A tryptophan in a helix, accompanied by a phenylalanine, several glutamates and a short loop, marked the site considered here on acylphosphatase from Paramecium. The binder was a nanobody, whose antigen-binding loops are called CDR1, CDR2 and CDR3. All structures and outcomes below were computed by a prediction model, and real binding may differ.

Target sequence: MIKKYFSFDFQVIGKVQGVFFRKFTKEQGTNLGLVGWVENQKDGSVKGVAQGDQKKCEEMIHWLSNVGSPKSKIEKMIKTNEREIDKLQYKDFSVRDDKKQK

Starting nanobody: QVQLVESGGGLVQAGGSLRLSCAASGRTSSNYAMGWFRQAPGKERESVAAITLKFGTTHYADSVKGRFTISRDNSKNTVYLQMNSLKPEDTAVYYCAAGRHFYRGRAEYADYWGQGTQVTVSS

Predicted complex (target, then binder):
């Protein structure tokens, strides 16, 4: 049986930086068996990619839309680039930290 | 505001079974998870099992895997803990908990607690 995975991109808008949102997103994604990444954006939003089993992706979408980290306030979640994939494109679910400059 | 009421505790011989119920009343949401903690005398409260209400994703403590099953009935706002193959070590007060950020049975993220129901397993 050929296993099918799902992939989606997300952008979460609201009070989502400085509230451990990326840490909890990594924890949630990892616990659901998903791979991908999450990153703060300059506009104050949080973006990322999640991939894995379809039902687990649905649960992740719900979490990113309605739950979030304890101190976050989610105003909107934008889901894009939903597709089936044959192969996971990441090894784990990671946090991409802000790049520091000298 | 949510209120949680446990039932189903009691005395049972080792190897026996009990089914705990936790009914939620008040303003509930599909965003909640519900679960069970237990506390034996002189010990810290520990996670037993949890379930997310919308998706039914479960988590179990290693000590109860294969013996306990958590389930939900969303039409009754109730979760159940089927406890099979009970051991004296399972003796504790069992507390129902619920929370919006209550994931994998983490007590610090539980928003609501029941008053507890005693489970006693005799050898």
């Amino acid at each position: 049986m050929i296993k099918k995975y799902f992939s989606f991109d997300f952008q979460v808008i609201g009070k989502v930086q400085g509230v451990f949102f990326r840490k909890f997103t990594k924890e949630q994604g990892t616990n659901l068996g998903l791979v991908g990444w999450v990153e703060n954006q300059k506009d104050g939003s949080v973006k990322g990619v999640a991939q894995g089993d379809q039902k687990k992706c649905e649960e992740m979408i719900h979490w990113l839309s309605n739950v979030g980290s304890p101190k976050s306030k989610i105003e909107k979640m934008i889901k894009t680039n939903e597709r089936e994939i044959d192969k996971l494109q990441y090894k784990d679910f990671s946090v991409r930290d802000d790049k520091k400059q000298k | 505001q949510v209120q949680l009421v446990e039932s189903g505790g009691g005395l049972v011989q080792a190897g026996g079974s009990l089914r705990l119920s936790c009914a939620a009343s008040g303003r509930t949401s599909s965003n909640y998870a519900m679960g069970w903690f237990r506390q034996a005398p002189g010990k810290e409260r520990e996670s037993v099992a949890a379930i997310t209400l919308k998706f039914g994703t479960t988590h179990y403590a290693d000590s109860v895997k294969g013996r306990f099953t958590i389930s939900r009935d969303n039409s009754k706002n109730t979760v159940y803990l089927q406890m099979n193959s009970l051991k004296p070590e399972d003796t504790a007060v069992y507390y129902c908990a619920a929370g919006r950020h209550f994931y994998r049975g983490r007590a610090e993220y539980a928003d609501y607690w029941g008053q507890g129901t005693q489970v006693t397993v005799s050898s």

Residues are numbered sequentially along each chain, without an antibody numbering scheme. Every substitution was made in the nanobody and judged against the baseline, the best design up to that point. The first baseline was the starting sequence, which the model could not place reliably on the target.

Trial 1 made H101P in CDR3, where the histidine had no assignable partners. The variant was expected to be a weaker binder and was dropped. Proline restricts the backbone, but with neither design reliably placed, the cause was unclear.

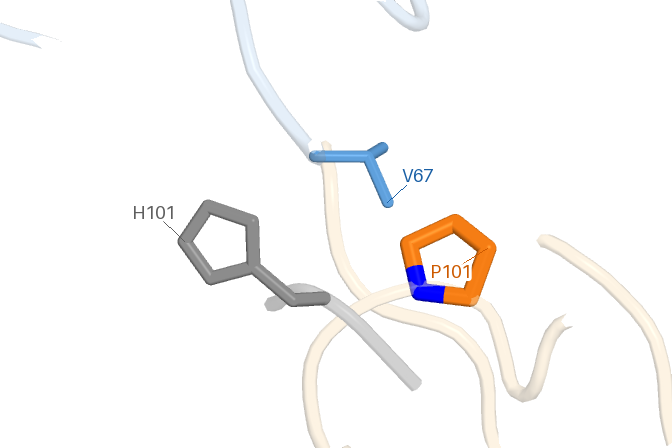
H101P near target V67, with the old side chain gray, the new one orange and target residues blue. The close-ups each come from a single predicted structure, whose polar contacts are dashed; the text counts only contacts that most of the models share.

Trial 2 combined F55N+R104Y+R106W, replacing a CDR2 phenylalanine and two CDR3 arginines whose contacts were likewise unknown. This was predicted to impair binding. The position of the nanobody remained uncertain, and the starting sequence was kept.

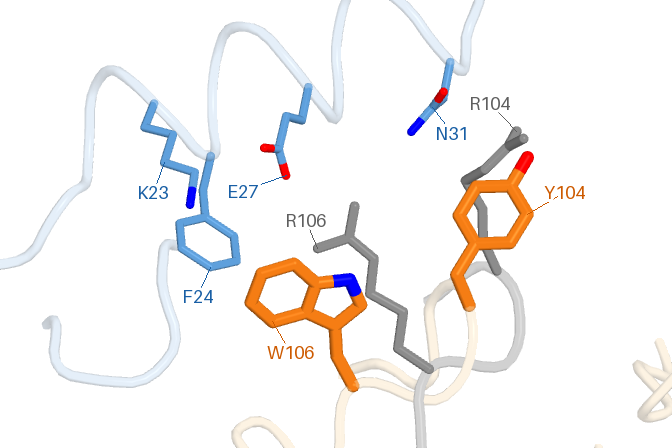
R106W and R104Y with target K23, F24, E27 and N31.

Trial 3 applied N31L+H101F+R106W to CDR1 and CDR3 of the still unplaced nanobody. The result was a large predicted gain and a new baseline. A defined complex emerged, with binder F101 against target F24, while binder L31 and W106 had no persistent partners. The aromatic pairing may have helped seat CDR3, although no single substitution could be credited.

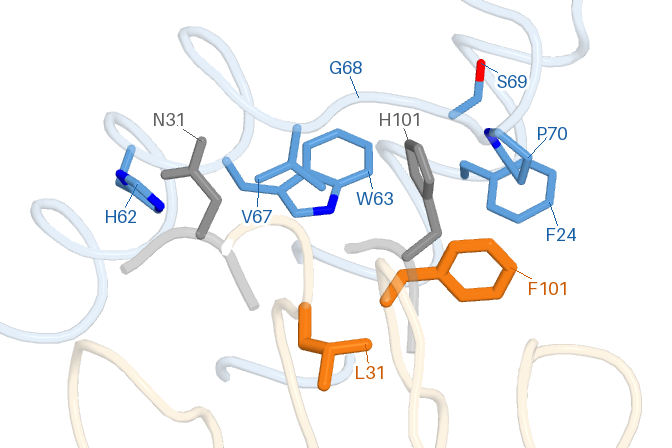
H101F and N31L with target F24, H62, W63 and V67 to P70.

Trial 4 tested F55N+Y103I. Binder F55 had rested on target E58, E59 and H62, whereas Y103 only grazed target E27 and N31. The pair was predicted to destabilize the complex greatly and was discarded. No reliable arrangement remained, possibly because the broad contact of F55 was gone.

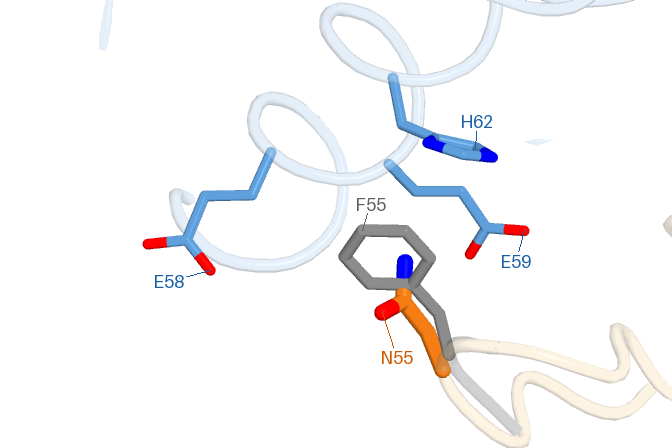
F55N with target E58, E59 and H62.

Trial 5 introduced Y32P+F102I+Y109E. In CDR1, Y32 had hydrogen-bonded to target Q28 and E59 and lain against Q28, H62, W63 and V67. In CDR3, F102 had touched target N31, and Y109 target F24. Affinity was expected to fall sharply, so the baseline stood. The model could no longer place the nanobody, plausibly because three contacting rings had been removed at once.

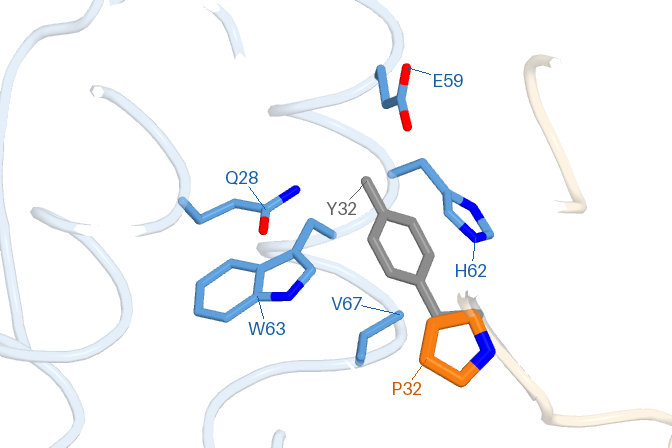
Y32P with target Q28, E59, H62, W63 and V67.

Trial 6 made F55N alone, replacing the ring that covered target E58, E59 and H62. A large predicted loss followed, and the variant was rejected. This substitution was enough to leave the complex undefined, suggesting that this baseline depended on the packing of the phenylalanine.

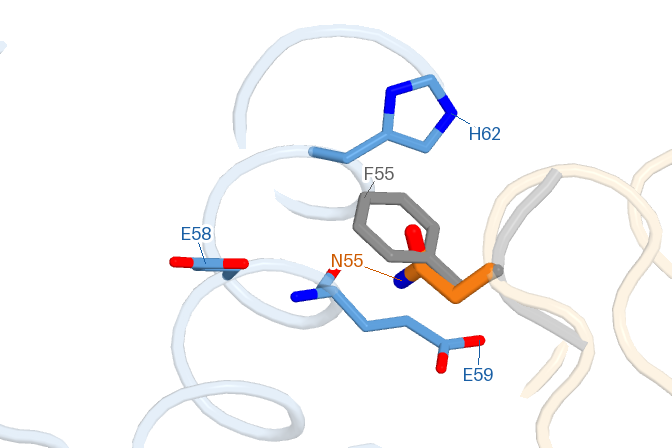
F55N beside target E58, E59 and H62.

Trial 7 tested K54R+F55N+Y103H. Besides F55 on its helical patch, these replaced K54, which brushed target H62, and Y103, which brushed target E27 and N31. The variant was expected to be a much weaker binder and was set aside. It had no dependable placement, an effect that F55N could explain by itself.

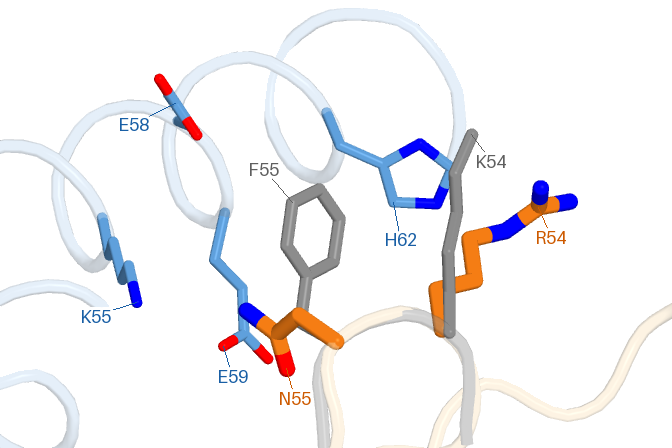
F55N and K54R with target K55, E58, E59 and H62.

Trial 8 made R104Y, at an arginine with no lasting target contact. Predicted binding was essentially unchanged, and the baseline was retained. The tyrosine also found no regular partner, which probably explained the indifference.

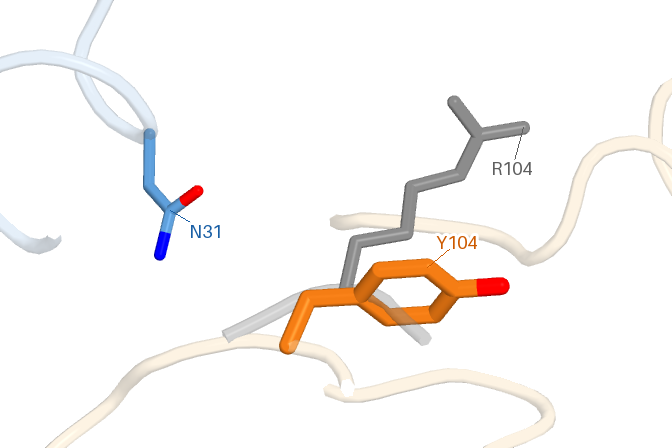
R104Y near target N31.

Trial 9 combined F55I+F101L+Y109W. Binder F55 had lain on target E58, E59 and H62, and both F101 and Y109 on target F24. The combination was predicted to impair binding severely and was not kept. The complex lost definition although all three replacements were hydrophobic, so shape probably mattered as well.

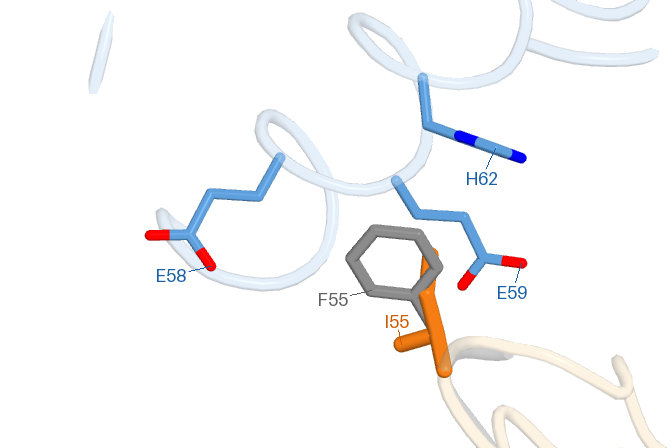
F55I with target E58, E59 and H62.

Trial 10 reworked CDR3 with F101H+Y103I+R104Y. Binder F101 had packed on target F24, Y103 had skimmed target E27 and N31, and R104 had been free. The set was expected to enhance affinity and became the baseline.

The restored H101 lay against target V67, S69 and P70. Binder I103 lightly touched target F24, Q28 and N31, and Y104 just reached N31. Binder R100 moved its hydrogen bond from the backbone of target P70 to that of N66, while F102 left target N31. The benefit may have come from this reseating of CDR3 as a whole.

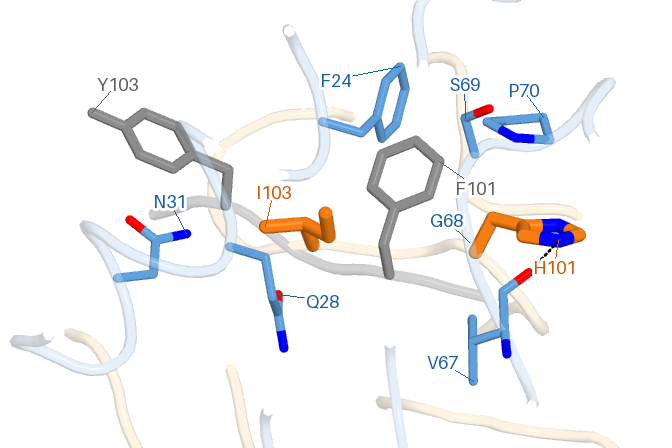
F101H and Y103I with target F24, Q28, N31 and V67 to P70.

Trial 11 made Y109L, at a tyrosine that now contacted target F24 and P70. It was predicted to stabilize the complex and was carried forward. Leucine kept both contacts, and binder W106 gained packing against F24. The smaller side chain may have left room for the tryptophan to settle there.

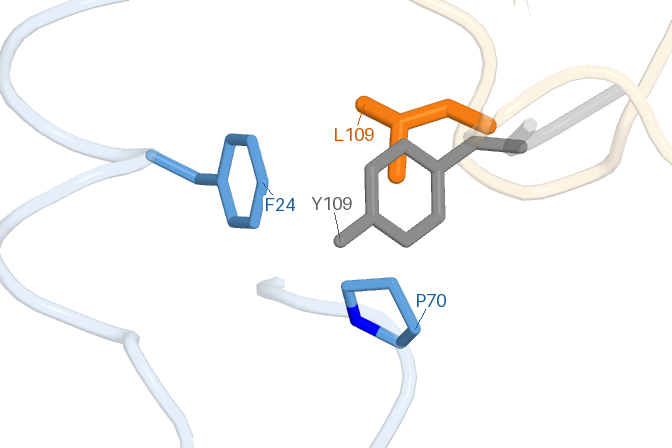
Y109L with target F24 and P70.

Trial 12 tested Y32F+T57L+I103F. Binder Y32 had hydrogen-bonded to target Q28 and E59 and packed on Q28, W63 and V67. In CDR2, T57 had bonded to target E59 and touched L32 and K56, while I103 met target F24. The outcome was a large predicted loss, leaving the baseline in place. No clear complex formed, perhaps because two hydroxyl groups able to bond to E59 had been removed.

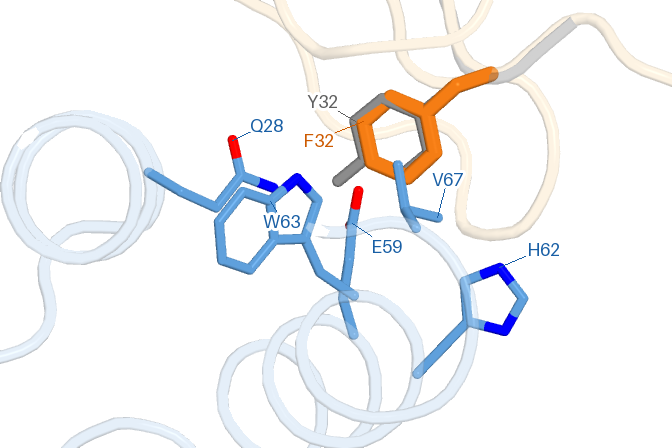
Y32F with target Q28, E59, H62, W63 and V67.

Trial 13 combined Y32F+R100G+H101D. Binder Y32 had held the same partners, R100 had bonded to the backbone of target N66, and H101 had rested on target V67, S69 and P70. These changes were expected to reduce affinity greatly and were discarded. The placement became uncertain, and the lost hydroxyl, a more flexible CDR3 or the new negative charge could each have contributed.

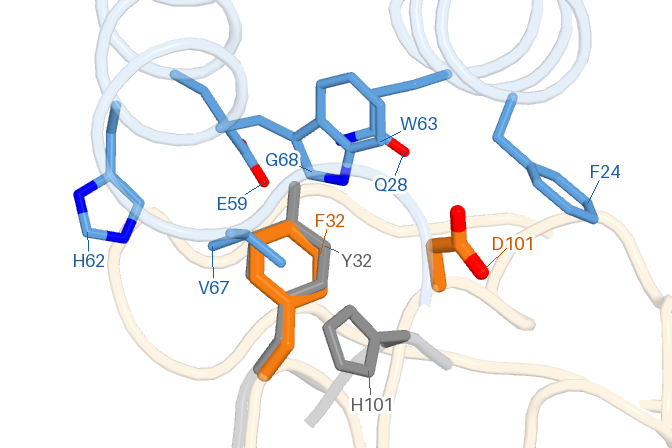
H101D and Y32F with target F24, Q28, E59, H62, W63, V67 and G68.

Trial 14 introduced Y32K+R100K+W106Y. Binder Y32 and R100 had the contacts just described, and W106 had spread over target K23, F24 and E27, hydrogen-bonding to E27. The variant was expected to be a far weaker binder and was not adopted. The model gave no trustworthy arrangement. Lysine lacks the flat face of tyrosine, and tyrosine covers less surface than tryptophan, so lost packing was a plausible cause.

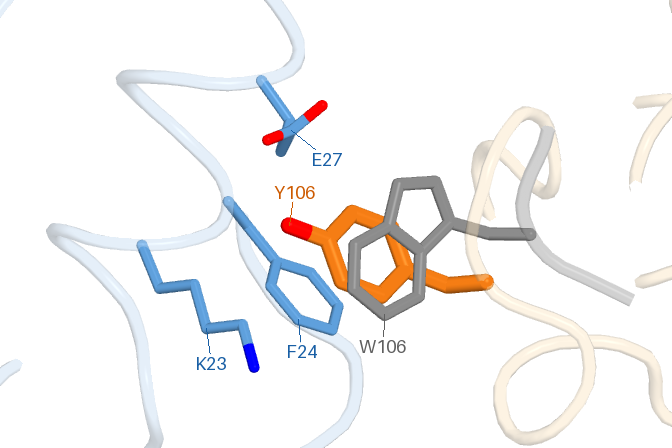
W106Y with target K23, F24 and E27.

Trial 15 paired A33G+F55N. In CDR1, A33 had made no sustained contact, while F55 still covered target E58, E59 and H62. The pair was predicted to improve binding and became the baseline.

Binder G33 stayed clear of the target, but N55 packed on target E59 and hydrogen-bonded to it. Binder Y32 and T57 also gained packing on E59, and Y32 on target H62, while Y32 lost its packing on target Q28 and I103 its packing on F24. An amide is a suitable donor to a carboxylate, yet F55N had brought a predicted loss in trial 6. The neighboring glycine, the revised CDR3 or both may have allowed it to fit.

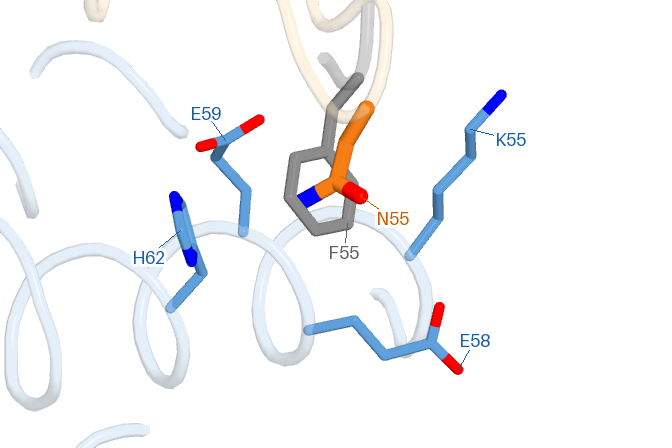
F55N with target K55, E58, E59 and H62.

Trial 16 made H101F. The histidine had by now hydrogen-bonded to the backbone of target V67 and G68 and packed on S69 and P70. The substitution was predicted to destabilize the complex severely and was rejected. No reliable placement survived, probably because a phenyl ring cannot form those bonds. Phenylalanine had been part of the predicted gain in trial 3, but there it faced target F24 in a differently seated CDR3.

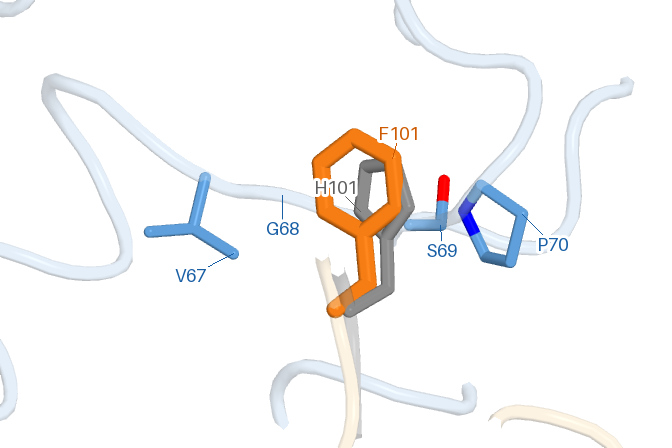
H101F with target V67, G68, S69 and P70.

The best design was therefore that of trial 15, carrying N31L+A33G+F55N+Y103I+R104Y+R106W+Y109L. It was expected to be a much stronger binder than the starting nanobody, and its interface was modelled with confidence.

Final nanobody: QVQLVESGGGLVQAGGSLRLSCAASGRTSSLYGMGWFRQAPGKERESVAAITLKNGTTHYADSVKGRFTISRDNSKNTVYLQMNSLKPEDTAVYYCAAGRHFIYGWAELADYWGQGTQVTVSS

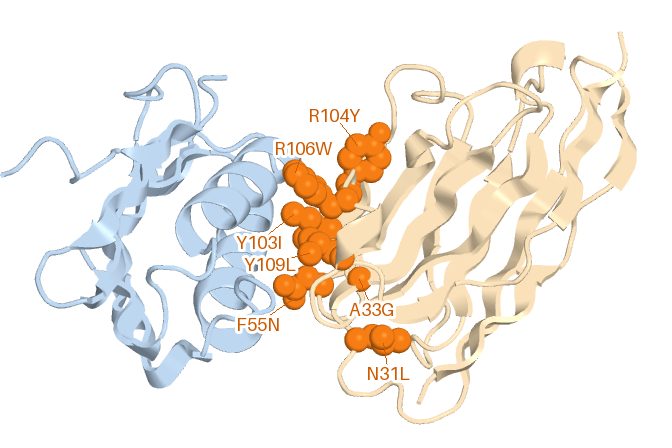
The final complex, with the target pale blue, the nanobody pale orange and side chains differing from the start as orange spheres.

The predictions favored a binder that surrounded target E59 with neutral hydrogen-bond donors, here Y32, T52, N55 and T57. Binder Y32 also bonded to target Q28 and packed on H62, W63 and V67, a dual role suited to tyrosine. Around target F24 they favored nonpolar packing, with a tryptophan at 106 that also bonded to target E27 and a compact leucine at 109 that reached P70. The target loop from V67 to P70 was best met by a polar ring, histidine at 101. Along target E27, Q28 and N31, binder I103 supplied packing, while binder H59 and the backbone of Y104 hydrogen-bonded to N31.

The predictions argued against phenylalanine at 101 once histidine had engaged the target backbone. They also disfavored every variant that replaced Y32, although it was never changed alone. Position 55 depended on its surroundings, with asparagine favored only alongside G33 and the revised CDR3, so a substitution was best judged afresh whenever the baseline had changed.